# Minibinder variants against a barstar family protein from Asaia

The target was a barstar family protein from Asaia.

Target sequence: MSGIFELGSKEIPNNRESVVYYVPTGISGLEDFFNIFRTLLNFPSYFGFNWNAFDECITDLDWITYYEVWIVFSDTPNISERDLKILNNIMIDAVDHWSRTKEKNLSVVAPHGFLGAGITTK

Starting minibinder: SILDALEEVAKRFFKAGQYVKYSLVMHTVYKGEHGYLSEEELKAEHKELLAEVEAVEAELAAQ

A model of the two together, with the target as the first chain:
Amino acid sequence: MSGIFELGSKEIPNNRESVVYYVPTGISGLEDFFNIFRTLLNFPSYFGFNWNAFDECITDLDWITYYEVWIVFSDTPNISERDLKILNNIMIDAVDHWSRTKEKNLSVVAPHGFLGAGITTK
Amino acid sequence: SILDALEEVAKRFFKAGQYVKYSLVMHTVYKGEHGYLSEEELKAEHKELLAEVEAVEAELAAQ
């Protein structure tokens, strides 16, 4: 079941149908954020290091063959408030997109208050 | 603790630009925290991962 979950509120999968990406803590600045995500999730070579490209990649995920994709944030990235708002919108929309298409499941784990984590999702 | 030692290895992978390895080690920590891996299994993982991060660090130092 796709969703955004608070750290510790859901069991993170350990099975063959899932891949889990742990985002490094202490990300500082947007360029670091894009480079780390590009490297960690193996974004395609057309990735242009901007929010539109990030949105396209996180909504595509075609190069990731696992059915269940989990992204785990152990802290909130240290990027501007404006960029955090954009990131929030993209991740919420991506989770919603995958919950509707059912071709893949995207689940995001985040600290309380980041990405809406801690708002009840039963 | 062994979990603290593994977290230190993850930080070393991060400093070395090895973000995929960082993620793998942190998932190993999660498995240890939640009883999926015994202390003996965690020590074995730590030994292997420590050797790997040391090799990566040595390669970077040689550049």

All structures and outcomes here were computed, and none has been tested experimentally.

## Variant 1: F14Y and Y19E

F14Y with Y19E made the modelled interaction much weaker than that of the starting design, which remained the reference. Binder F14 had packed against target P24 and I36, and binder Y19 against target I36 and T39. The variant could not be placed reliably. Added polarity, especially a charge, may have suited this largely nonpolar patch poorly.

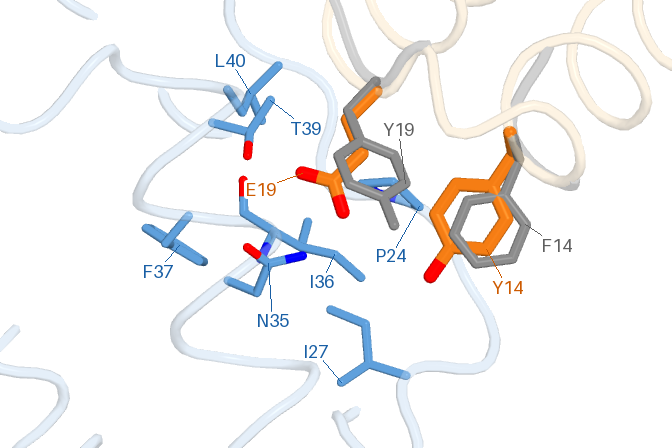
Y19E and F14Y overlaid on the earlier pose near target P24, I36 and T39, with old side chains gray, new ones orange and target residues blue. These views use one predicted model apiece and draw its polar contacts as dashes; the text counts only contacts that most of the models share.

## Variant 2: F14L and Y36F

Combining F14L and Y36F ranked far worse, and both were dropped. Binder L14 kept target P24 but lost I36, while binder Y19 picked up P24. In the binder's loop, F36 rested against target E11 but lacked the hydroxyl for tyrosine's hydrogen bond. Either loss could have mattered.

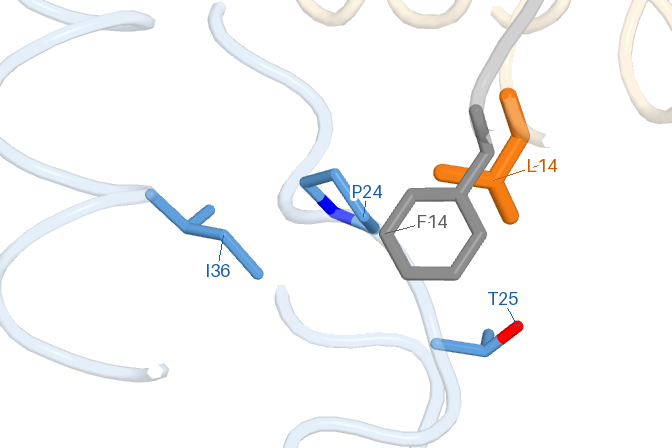
F14L beside target P24, T25 and I36.

## Variant 3: K31P

K31P was predicted to diminish binding sharply and was discarded. Binder K31 had lain against target N14; with proline, no dependable pose emerged. Proline lacks a backbone NH and probably disturbed the binder's second helix, which carried most of the contacts.

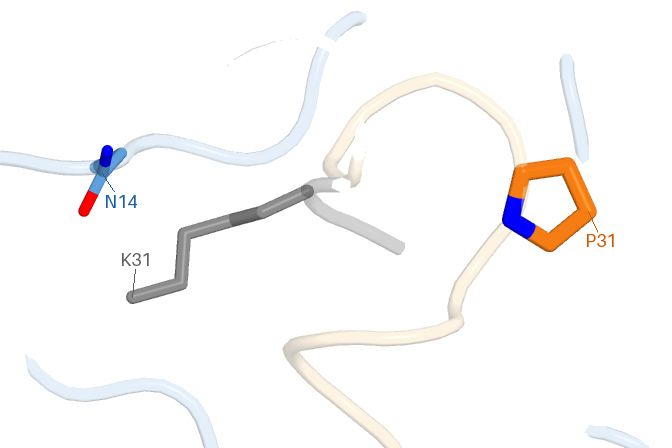
K31P superimposed on the earlier pose next to target N14.

## Variant 4: S23F

S23F also ranked far below the reference. Binder S23, in the second helix, had hydrogen-bonded to the backbone of target strand residues V20 and Y22 and packed against the latter. Phenylalanine left the placement uncertain, plausibly because its ring was bulky and could not form those bonds.

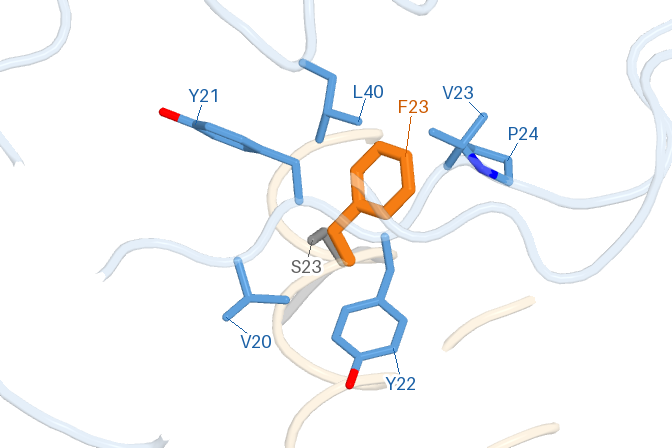
S23F overlaid on the earlier pose by target V20, Y21 and Y22.

## Variant 5: K31M and Y36A

With K31M and Y36A, the modelled interaction got stronger, and this variant became the reference. Binder M31 packed against target N14 as lysine had, while A36 gave up the hydrogen bond to target E11 and made no lasting contact. The contacts alone did not explain the gain.

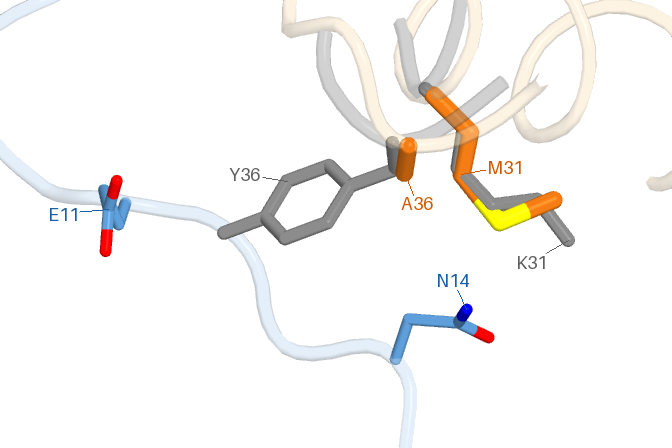
K31M and Y36A with target E11 and N14.

## Variant 6: M31K

Reverting to lysine with M31K was expected to hurt, so methionine stayed. Both side chains lay against target N14. This isolated a preference for methionine in this background, perhaps because an uncharged chain packed more readily or favored the helix.

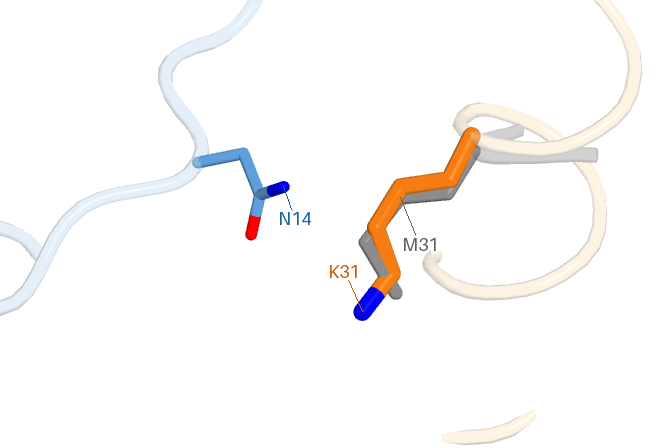
M31K next to target N14.

## Variant 7: M31S

M31S greatly weakened the modelled interaction and was set aside. The packing of binder M31 against target N14 gave way to an unresolved pose. Serine was probably too short to reach as methionine and lysine had, and it is also a poorer helix former.

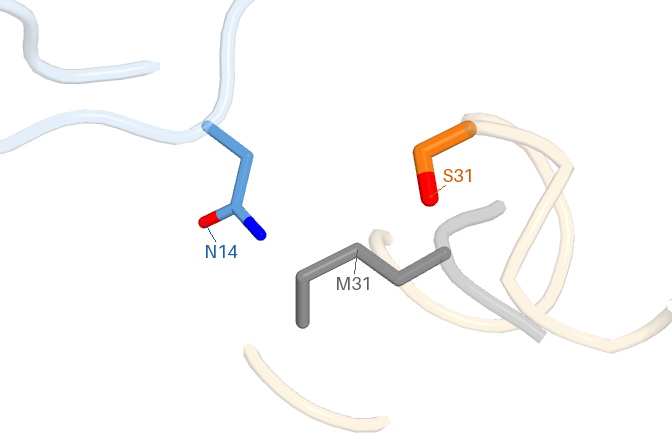
M31S near target N14.

## Variant 8: F14N

F14N was predicted to boost binding and entered the reference. Binder F14, in the first helix, had by now packed only against target P24; asparagine instead hydrogen-bonded to the backbone of target T25. Binder Y19 gained target P24 and binder Y22 gained target V23, although binder H27 lost its bond to the target P13 backbone. The smaller, polar residue may have let the neighboring tyrosines settle closer.

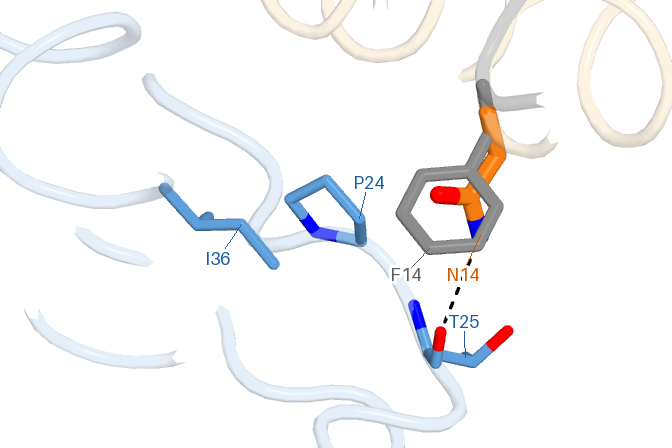
F14N alongside target P24, T25 and I36.

## Variant 9: H27N and M31K

H27N with M31K left the ranking essentially level, and the reference stood. Binder H27 had packed against target V20 and Y22 and hydrogen-bonded to the latter. N27 kept the Y22 packing and bonded to the V20 backbone instead, while binder K31 still met target N14. Since M31K alone had ranked worse earlier, asparagine may have offset that cost.

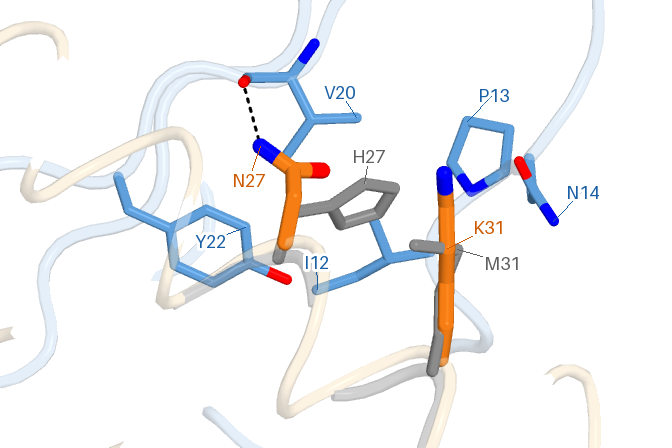
H27N and M31K with target N14, V20 and Y22.

## Variant 10: N14G and Y30E

The pair N14G and Y30E was expected to hurt badly and was not kept. Binder N14 had bonded to the target T25 backbone, and binder Y30 had both packed against target I12 and bonded to its backbone. No reliable pose remained. Glycine removed a side-chain bond and glutamate put a charge near target E11, but their effects could not be separated.

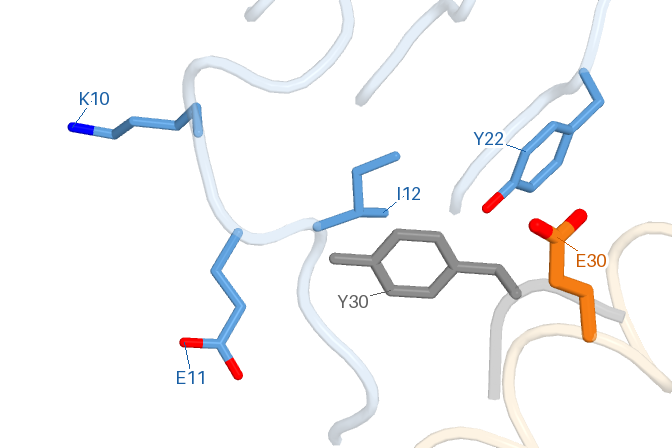
Y30E laid over the earlier pose near target K10, E11 and I12.

## Variant 11: N14H, S23N, H27N and M31K

Together, N14H, S23N, H27N and M31K ranked far worse and were abandoned. The original residues had engaged target T25, Y22, V20 and N14, whereas the variant had no trustworthy placement. Because the last two substitutions had been neutral as a pair, suspicion fell on N14H and S23N, which each enlarged a residue bonded to the target backbone.

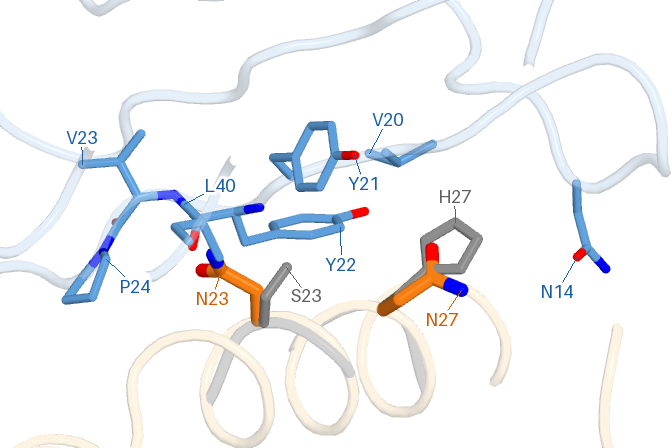
S23N and H27N superimposed on the earlier pose by target V20, Y21 and Y22.

## Variant 12: H27N, T28V, M31K and A36Y

H27N, T28V, M31K and A36Y strengthened the modelled interaction, and all were carried into the new reference. Binder N27 and K31 behaved as in variant 9. The restored binder Y36 hydrogen-bonded to target E11 and packed against target N14, while neither threonine nor valine at binder position 28 touched the target consistently. The advantage over variant 9 pointed to A36Y, T28V or both, with only tyrosine offering a direct contact explanation.

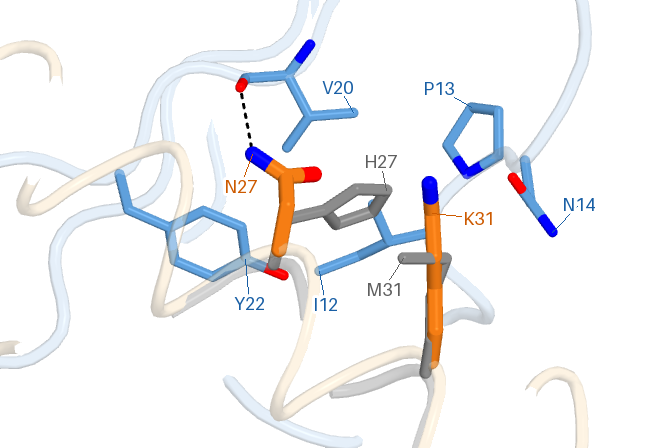
H27N and M31K near target N14, V20 and Y22.

## Variant 13: S23V and M26L

Predicted binding fell steeply with S23V and M26L, so neither was retained. Binder S23 and M26 had both packed against target Y22, with serine also bonding to its backbone. The variant's pose was uncertain. Valine lacked the hydroxyl, and either branched side chain might have fitted poorly against the tyrosine.

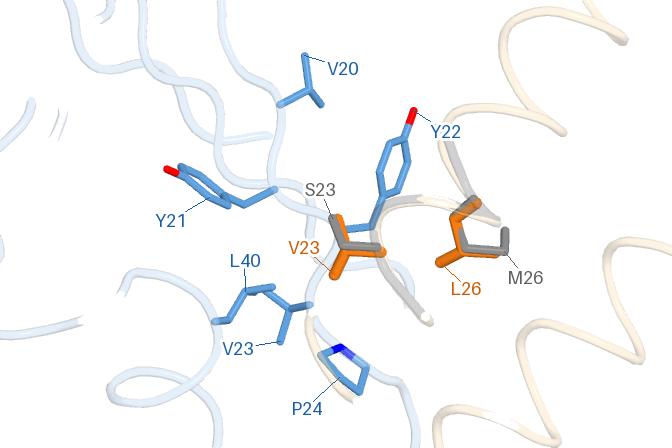
S23V and M26L overlaid on the earlier pose around target Y22.

## Variant 14: Y19D and S23W

Y19D with S23W ranked far behind the reference. Binder Y19 had covered target P24, I36 and T39, and binder S23 had bonded to the target Y22 backbone. No convincing complex was predicted. A short acid on the nonpolar patch and a large indole against the strand were both plausible causes.

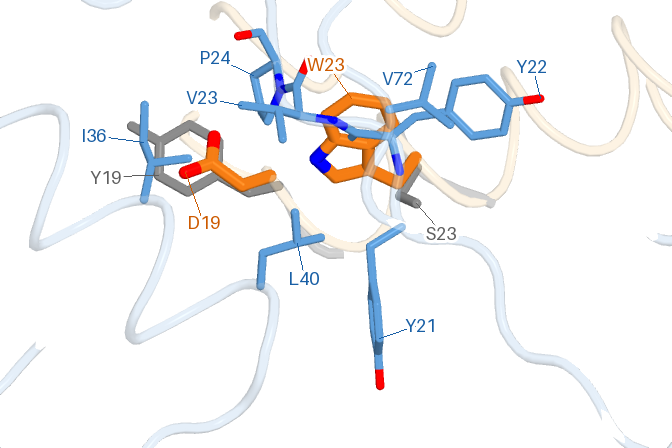
S23W and Y19D laid over the earlier pose near target Y22, P24 and I36.

## Variant 15: Y22W

On its own, Y22W made the modelled interaction much weaker and was rejected. Binder Y22 had nestled against target Y22, V23 and P24, but tryptophan yielded no settled pose. Aromatic character was apparently insufficient, and the larger ring system may not have fitted.

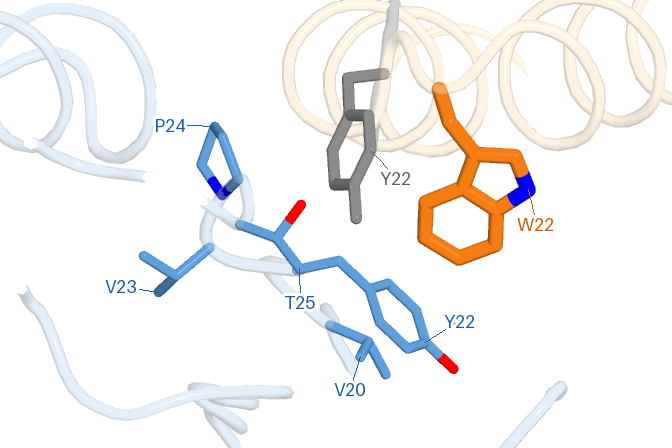
Binder Y22W beside target Y22, V23 and P24.

## Variant 16: S23N

S23N was expected to hurt, and serine stayed. Binder N23 kept the bond to the target Y22 backbone and added one to target V20, but its packing shifted from target Y22 to Y21 and L40. Extra hydrogen bonding brought no benefit, which suggested that serine's compact fit mattered more.

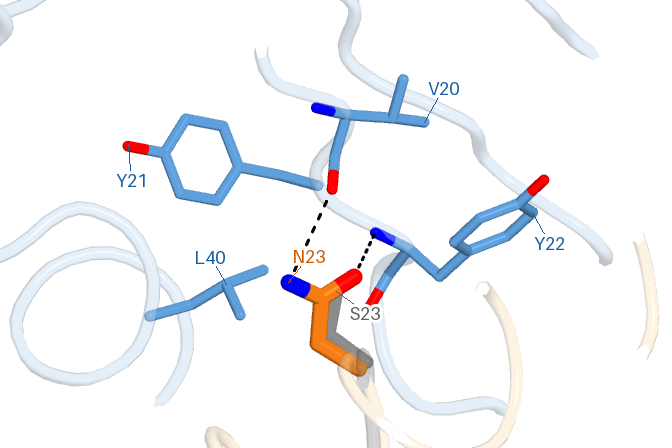
S23N among target V20, Y21, Y22 and L40.

## Variant 17: Y19D, V20K, Y22W and S23D

The set Y19D, V20K, Y22W and S23D was predicted to diminish binding severely and was discarded. Binder V20 had only grazed target T39 and L40, but the other positions had held the target's Y22–P24 stretch and I36. The variant could not be positioned with confidence. Y22W alone had been very costly, so the new charges could not be judged separately.

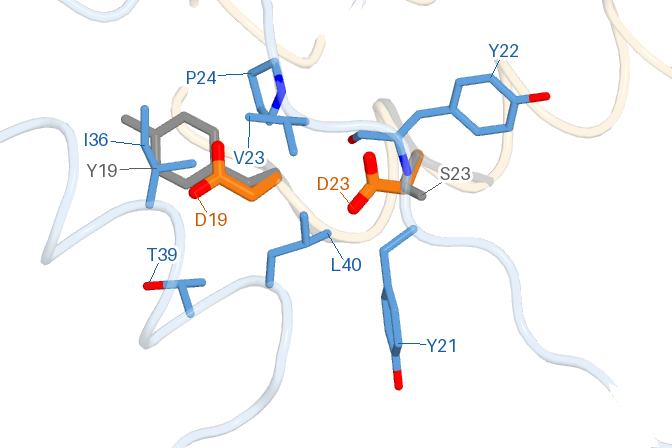
S23D and Y19D superimposed on the earlier pose by target Y22, P24, I36 and T39.

## Variant 18: N14R

N14R ranked far worse, leaving asparagine in place. Binder R14 retained the bond to the target T25 backbone, added one to the G26 backbone and packed against P24, while binder Y22 lost target V23. The long, charged side chain may have displaced that tyrosine, though the contacts did not clearly explain so large a drop.

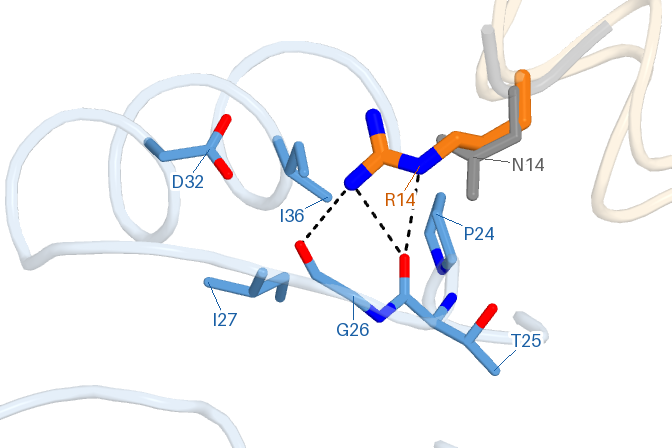
N14R near target P24, T25 and G26.

## Variant 19: Y36E

With Y36E, the modelled interaction got weaker, and tyrosine was kept. Binder E36 still packed against target N14, but its hydrogen bond went to that residue rather than target E11. Losing the E11 bond and bringing like charges near each other could have accounted for the decline.

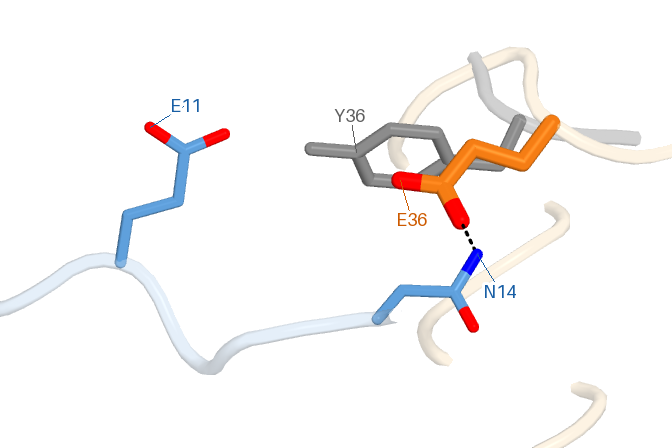
Y36E with target E11 and N14.

## The final design

Variant 12 was the best overall, ranking far above the start with a confidently predicted interface. Its net substitutions were F14N, H27N and T28V, since positions 31 and 36 had returned to their original residues.

Final sequence: SILDALEEVAKRFNKAGQYVKYSLVMNVVYKGEHGYLSEEELKAEHKELLAEVEAVEAELAAQ

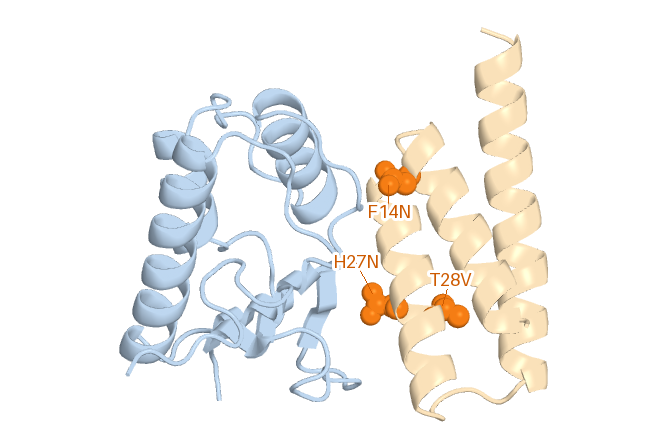
The whole final complex, with the target pale blue, the binder pale orange and side chains differing from the start as orange spheres.

## What the predictions favored

The predictions favored a binder helix lying along target V20–P24. Binder Y19 covered target P24, I36 and T39, binder Y22 fitted against target Y22–P24, and binder M26 packed against target Y22. Compact polar residues suited the target backbone: binder S23 at Y22, N27 at V20 and N14 at T25. Along the target's E11–N14 loop, binder Y30 engaged I12, a long methionine or lysine at position 31 reached N14, and Y36 bonded to E11, although an earlier reference had managed with alanine there.

The predictions argued against larger residues at binder position 23, tryptophan at 22, arginine at 14, proline or serine at 31, and glutamate at 36. Acids at 19 or 30 and leucine at 26 also appeared unfavorable, but were seen only alongside other substitutions. Added hydrogen bonds did not reliably improve predicted binding when the surrounding packing changed.